# Mutational analysis of a minibinder against a phage major tail protein

The target was a TP901-1 family phage major tail protein from Methylobacteriaceae, or possibly one domain of it.

Target sequence: MAEAATLPFSGVSVKLESLTQAGTFEAPCGLTERSISFAKETNSVAIPDCANEDAAPFVARDVVSKSVTVNGKGVMARQSLARWRAAFEADIPVRIRIDIAATESGGHWEGLFHLTSFEVGAIRGERCTVTVALQSSGPVPFTPAP

Starting binder sequence: DELVDLLEEILERYAEEIREIDDEYGDLFEELFEEVKEEFRKAKWSDEEYDKNFDFVMRNARAIVEAFRRKDRQ

Structure prediction before any mutation:
């Protein structure tokens, strides 16, 4: 096995739950870049070396939280503007589904996210752009594909 | 049926309320929910499924309206 199998851009998608059909997820039109970050926050404690008090102490760490961040960039599609504004203006989370399309390891994450940043860029002579950031609120479990 | 007519009436009232605060978004609100009436009329749902979907739509619509109400109070 000399080469790794890779995923195309379309192999990772970020979808928002429809406002009118529960359980139906729709990808926003216009996003050309997207990223999903999974993170753990830890604390730290320096542990002194009682046998060598002049030595720098070692650090112990515990996990204190887990989070998921979704970032998206692209062009502002007219069809998507109302949905992004609805997500930002309503101070309740939106349900997000993140799909990985892979034959042997595919599946999805699903969870509640707040749209914490919604930026619209306008430069004369260019199409309007959109930049969004979403941060998880609560669990974001993974469900493997059958 | 009676639930669909009620849904339409409430959504129209919400759109007008939003339009008084943010005229442009009032039109967008109507666009977001434009197809709901036809979707409910065409659906072959049980009574329980109709109630569930009605509640889902209303929860989303109310969340949006309440956001604009909060902005107007500021």
């Amino acid at each position: 096995m000399a080469e790794a199998a890779t995923l195309p851009f379309s192999g990772v998608s970020v979808k928002l739950e429809s406002l009118t059909q529960a359980g139906t997820f729709e990808a926003p039109c216009g996003l050309t870049e997207r990223s999903i970050s999974f993170a753990k926050e830890t604390n730290s404690v320096a542990i002194p070396d009682c046998a060598n008090e002049d030595a720098a102490p070692f650090v112990a760490r515990d996990v204190v939280s887990k989070s998921v961040t979704v970032n998206g960039k692209g062009v502002m599609a007219r069809q998507s503007l109302a949905r992004w504004r609805a997500a930002f203006e309503a101070d309740i989370p939106v349900r997000i589904r993140i799909d990985i399309a892979a034959t042997e390891s595919g599946g999805h994450w699903e969870g509640l996210f707040h749209l914490t940043s919604f930026e619209v860029g306008a430069i004369r002579g260019e199409r309007c752009t959109v930049t969004v950031a979403l941060q998880s609120s609560g669990p974001v479990p993974f469900t493997p594909a059958p | 049926d009676e639930l669909v007519d009620l849904l339409e009436e409430i959504l129209e009232r919400y759109a007008e309320e939003i339009r008084e605060i943010d005229d442009e978004y009032g039109d967008l609100f109507e666009e977001l929910f434009e197809e709901v009436k036809e979707e409910f009329r065409k659906a072959k749902w049980s009574d329980e499924e109709y109630d569930k979907n009605f509640d889902f739509v209303m929860r989303n619509a109310r969340a949006i309206v309440e956001a604009f109400r909060r902005k107007d109070r500021q």

All structures and outcomes were computed predictions, and none was confirmed by experiment.

## 1. F56Y and V57T

The binder mutations F56Y and V57T, in helix 3, greatly improved predicted binding. Y56 kept phenylalanine's packing against the target's L19–A22 loop and added hydrogen bonds to target E17 and the S18 backbone. T57 exchanged packing on target T20 for a hydrogen bond to the L19 backbone. Hydroxyls plausibly suited the loop's exposed backbone, although the pose also shifted and neither mutation was tested alone. This candidate became the baseline.

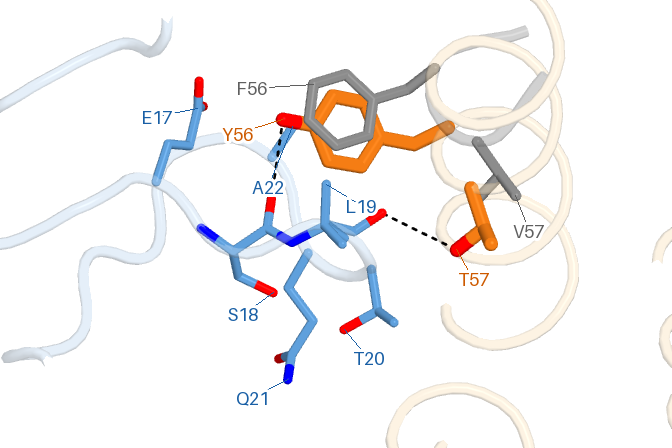
F56Y and V57T beside target residues E17–A22, with old side chains gray, new ones orange and target residues blue. Each close-up shows one of several predicted models, with close polar atoms joined by dashes; some don't hold up in repeat predictions, and the text doesn't count them.

## 2. L28A and K71L

With L28A and K71L, predicted binding was much weaker. In helix 2, L28 had covered target A82, R85, A86 and E89, whereas alanine met only L81 and A82 in a shifted pose. In helix 3, L71 packed on target R85 and E89 but could not replace lysine's salt bridge and backbone hydrogen bond to E89. Either loss could have mattered.

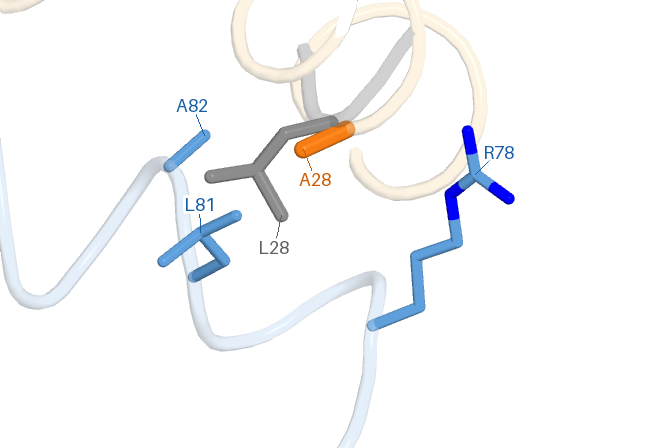
L28A near target R78, L81 and A82, with the old binder superimposed on the new pose.

## 3. L28K, E39Q and F68L

Combining L28K, E39Q and F68L gave a far poorer predicted binder. No reliable pose emerged. Lysine may have been unwelcome near target R85, while leucine removed a ring that had rested on target E89 and A90. Binder E39 had hydrogen-bonded to target T20 and Q21.

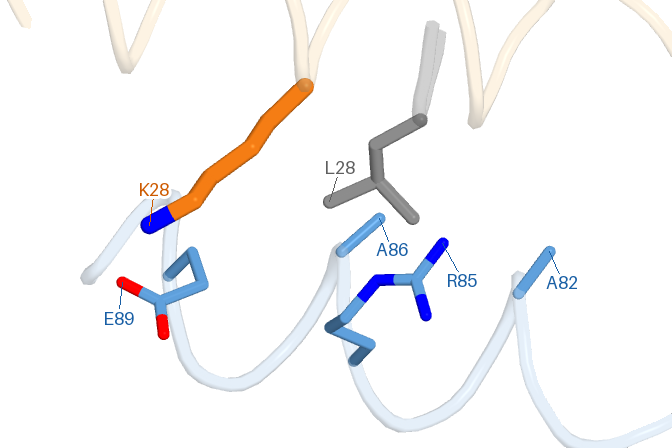
L28K with target A82, R85, A86 and E89.

## 4. E31W, L32P and T57A

E31W, L32P and T57A were together computed to be highly unfavorable. The pose moved, and W31 lay against target Q79 instead of A82. P32 kept only A82 of leucine's target partners L19, A82 and R83, and proline probably strained helix 2. A57 lost the hydrogen bond to the target's L19 backbone.

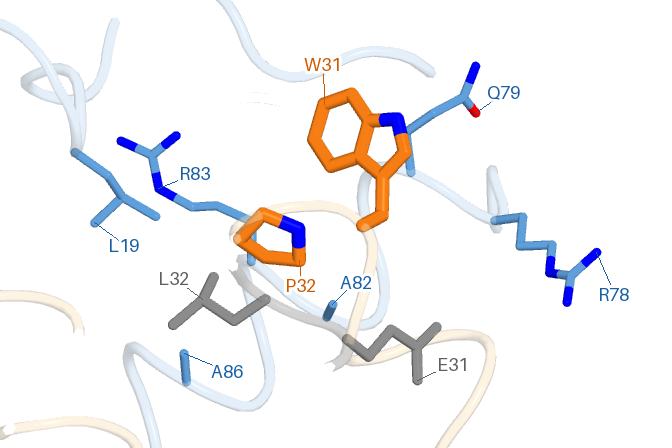
L32P and E31W with target L19, R78, Q79, A82, R83 and A86.

## 5. L28I, E35Q and I64Y

The candidate carrying L28I, E35Q and I64Y was a better predicted binder. I28 still covered target R85, A86 and E89, and Q35 turned a packing contact with target Q79 into a hydrogen bond to its backbone. Whereas I64 had only grazed target I92, tyrosine spread across A86, A90 and I92. Covering these small alanines with a large ring may have helped, but the contributions were not separated. All three mutations joined the baseline.

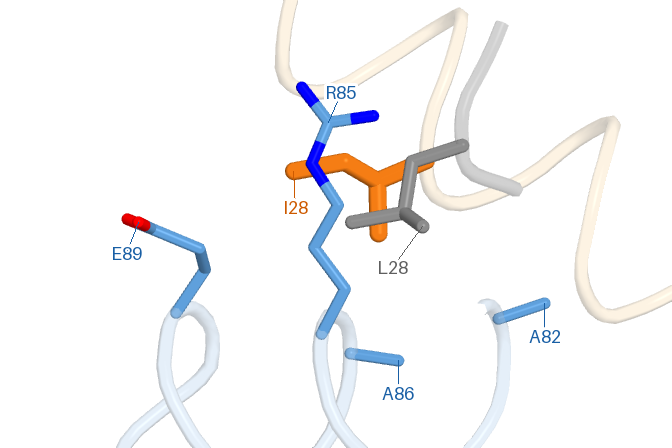
L28I beside target A82, R85, A86 and E89.

## 6. I18V and K71Q

Predicted binding fell sharply with I18V and K71Q. Q71 kept the hydrogen bond to the target's E89 backbone but lost the salt bridge that lysine now made with target D91, suggesting that the charge was useful. Position 18, in helix 1, had no persistent target contact, though valine could have altered the binder's internal packing.

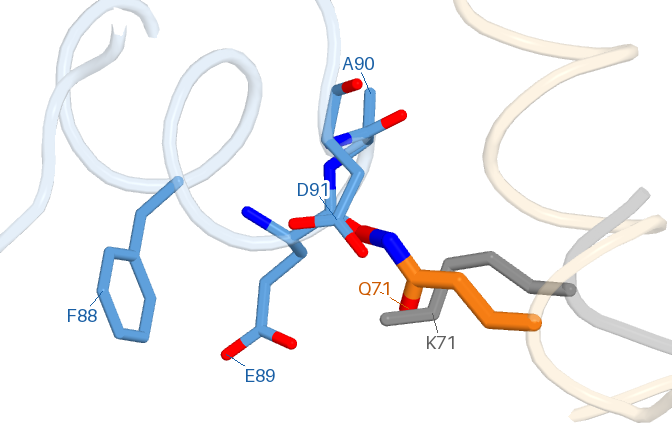
K71Q near target F88, E89, A90 and D91.

## 7. L32A and V36A

L32A and V36A left predicted binding essentially unchanged. L32 had packed against target L19, A82, R83 and A86, and V36 against L19 and T20; the alanines made only glancing contact. New contacts, including binder F33 on target L19 and a hydrogen bond from binder Y64 to target R83, may have compensated. The baseline was retained.

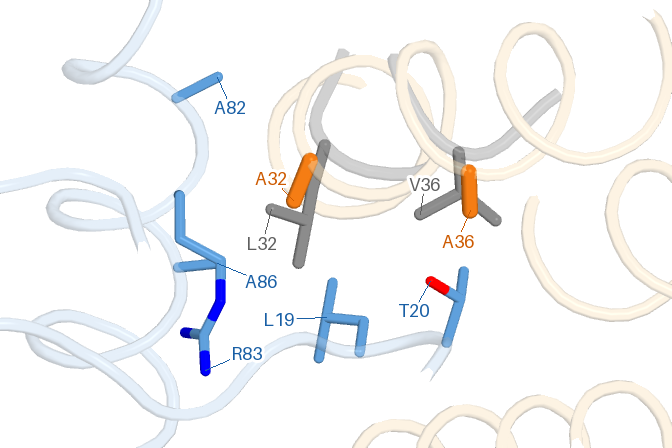
L32A and V36A with target L19, T20, A82, R83 and A86.

## 8. N53W and F68M

The pair N53W and F68M made a much poorer predicted binder. The complex could not be modelled reliably. Tryptophan may have been too bulky where N53 had met target T20 and Q21, or methionine may have substituted poorly for the ring on target E89 and A90.

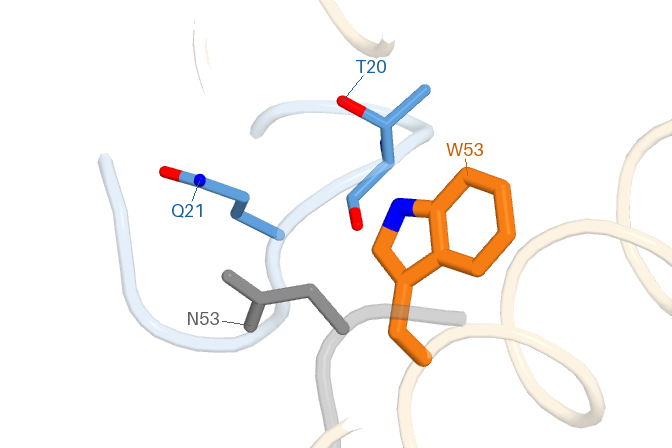
N53W beside target T20 and Q21.

## 9. E24K, N53Q and Y64F

Predicted binding was reduced by E24K, N53Q and Y64F. The charge reversal at binder position 24 traded a salt bridge with target R85 for one with E89, and binder E31 also lost its bridge to R85. Q53 added a hydrogen bond to the target's A22 backbone, while F64 kept tyrosine's packing and added target L19. Lost pairing with R85 was thus a plausible cause.

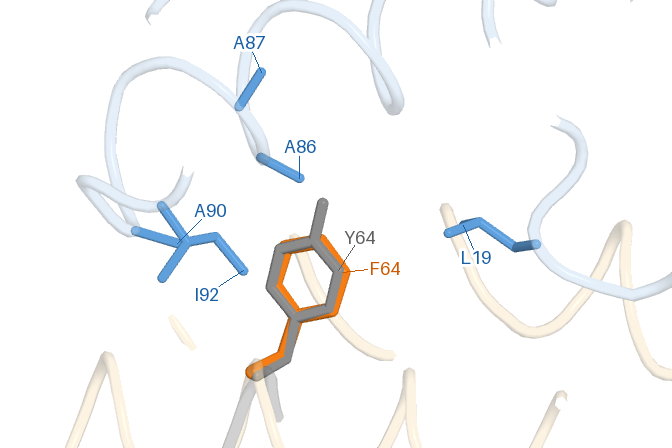
Y64F with target L19, A86, A87, A90 and I92.

## 10. E2Y and A63T

With E2Y and A63T, predicted binding stayed about the same. Position 2, in helix 1, formed no lasting target contact, and both alanine and threonine at 63 merely brushed target I92. Neither mutation was kept.

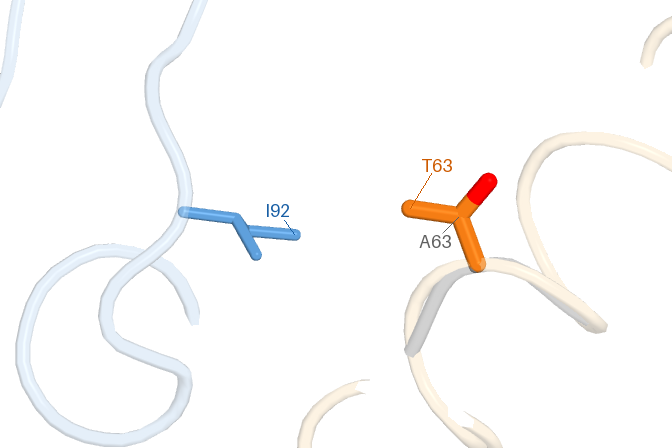
A63T next to target I92.

## 11. E39L, W45T and Y64L

E39L, W45T and Y64L greatly reduced predicted binding. No dependable pose was found. The mutations removed a hydrogen-bonding partner for target T20, a loop tryptophan that lay on target Q21, and the ring over target A86, A90 and I92. Any of these losses could have contributed.

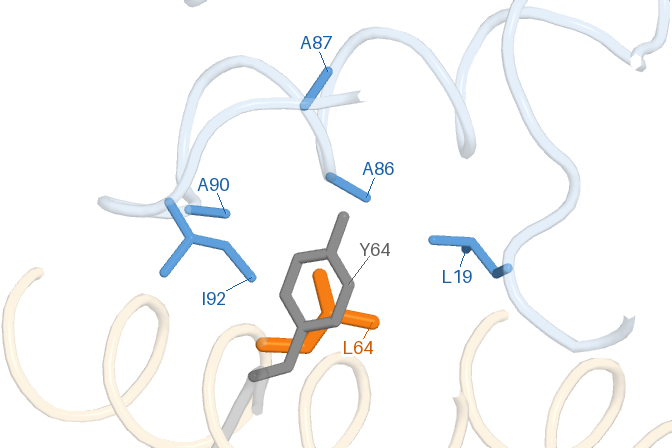
Y64L with target L19, A86, A87, A90 and I92.

## 12. L32E, Y56I and Y64I

Introducing L32E, Y56I and Y64I was computed to be very unfavorable. The binder's placement became uncertain. Glutamate brought charge to a site facing nonpolar target L19, A82 and A86, and the isoleucines probably lacked the reach of the rings that had covered the target's loop and helix.

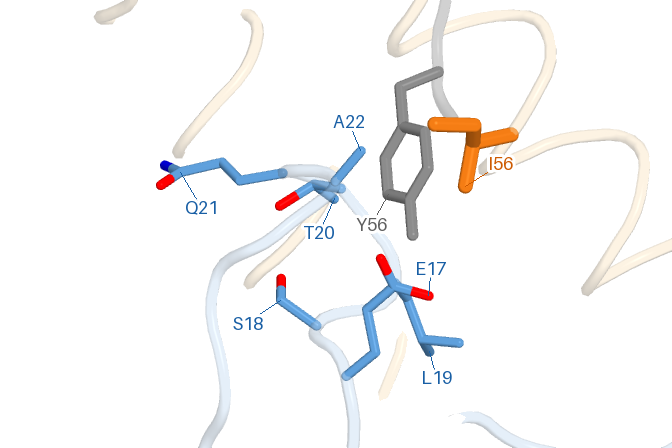
Y56I beside target residues E17–A22.

## 13. V36Q, N60T and A67Y

Predicted binding was far weaker with V36Q, N60T and A67Y. No trustworthy pose remained. Threonine may have been too short to reproduce N60's hydrogen bond to the target's L19 backbone. Alternatively, tyrosine may have crowded target A90 and I92, or glutamine may have fitted poorly against target L19 and T20.

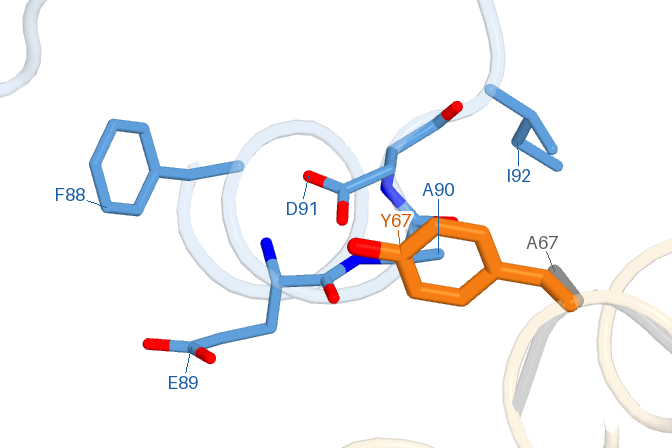
A67Y near target F88–I92, with the variant superimposed on the earlier design's pose.

## 14. Y56F and Q74E

Y56F and Q74E produced no appreciable change in predicted binding. F56 lost the hydrogen bonds to target E17 and S18 but still packed along the loop, and the terminal residue lost only a marginal contact with target D91. The ring therefore seemed more important than its hydroxyl, hinting that T57 had contributed to the first candidate's gain. The baseline stood.

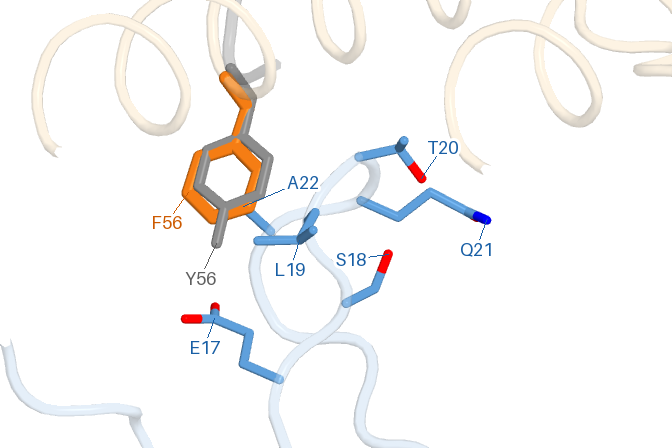
Y56F with target residues E17–A22.

## 15. Y56V and T57H

The candidate with Y56V and T57H was a far poorer predicted binder. Its pose was unreliable. Valine probably covered too little of the target's E17–A22 segment, and histidine may not have fitted where threonine had bonded to the target's L19 backbone.

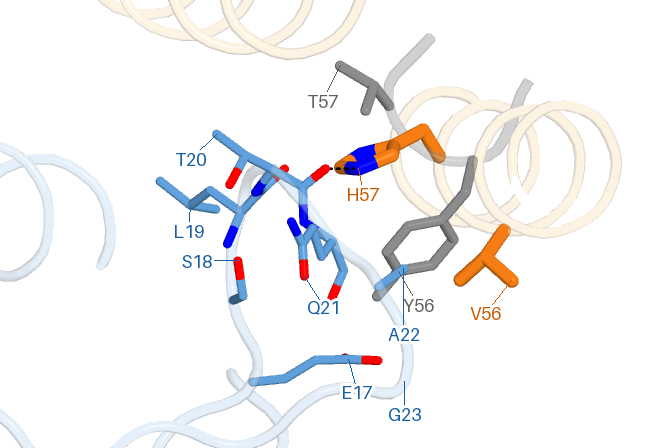
Y56V and T57H beside target residues E17–G23.

## 16. L32F and Y56F

Pairing L32F with Y56F reduced predicted binding substantially. F56 again lost its hydrogen bonds, but this had been tolerated in candidate 14, pointing to L32F. Although F32 touched the same target residues as leucine, binder I28 lost target A86 and E89, and binder E31 lost its salt bridge to R85. The larger ring may have displaced helix 2.

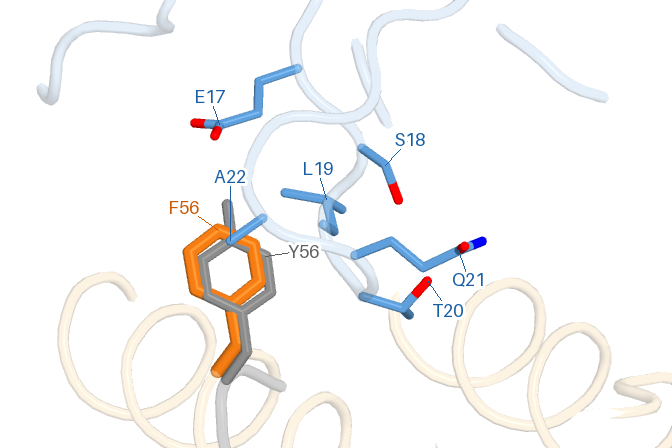
Y56F alongside target residues E17–A22.

## 17. L32M and T57E

L32M and T57E were computed to be strongly unfavorable. No credible pose was obtained. Glutamate replaced the hydroxyl serving the target's L19 backbone with a charged group that normally cannot donate a hydrogen bond. Methionine may also have fitted poorly between target L19 and A82.

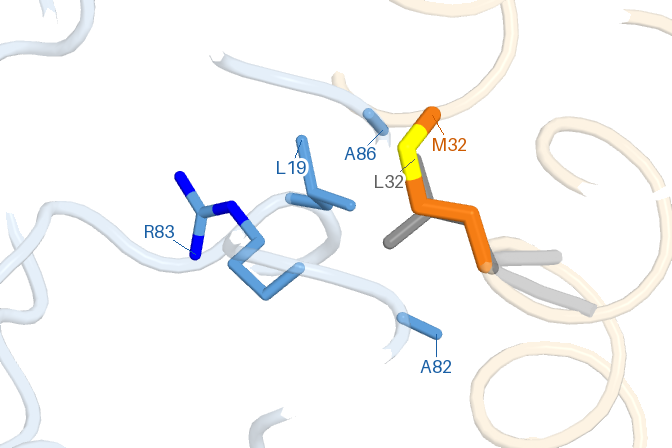
L32M with target L19, A82, R83 and A86, the variant superimposed on the earlier design's pose.

## The resulting design and the target's preferences

Candidate 5 was the best overall, carrying L28I, E35Q, F56Y, V57T and I64Y. It was a far better predicted binder than the starting design, with a confidently modelled interface.

Final binder sequence: DELVDLLEEILERYAEEIREIDDEYGDIFEELFEQVKEEFRKAKWSDEEYDKNFDYTMRNARAYVEAFRRKDRQ

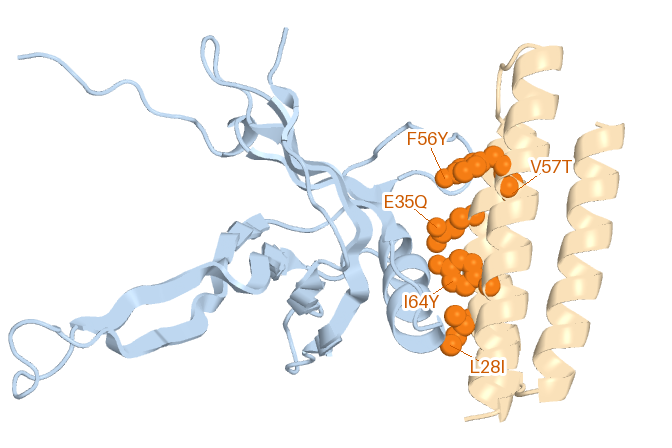
The final complex, with the target pale blue, the binder pale orange and side chains that differ from the start as orange spheres.

The predictions favored a binder that engaged two target surfaces, although most positions were tested only in combination. At the target's E17–A22 segment, they favored an aromatic ring at binder position 56, with the hydroxyl optional, and small polar partners for the L19 backbone, T57 and N60.

Along the target's Q79–I92 stretch, the favored binder had isoleucine or leucine at 28, rings at 64 and 68, and glutamine at 35 reaching the Q79 backbone. Its charges complemented the target's, with glutamates at 24 and 31 facing R85 and lysine at 71 facing D91. Binder position 32 accepted leucine, or alanine when paired with V36A.

The predictions disfavored combinations that placed proline, glutamate, methionine or phenylalanine at binder position 32, added bulk at 57 or 67, removed the interface rings, or neutralized K71.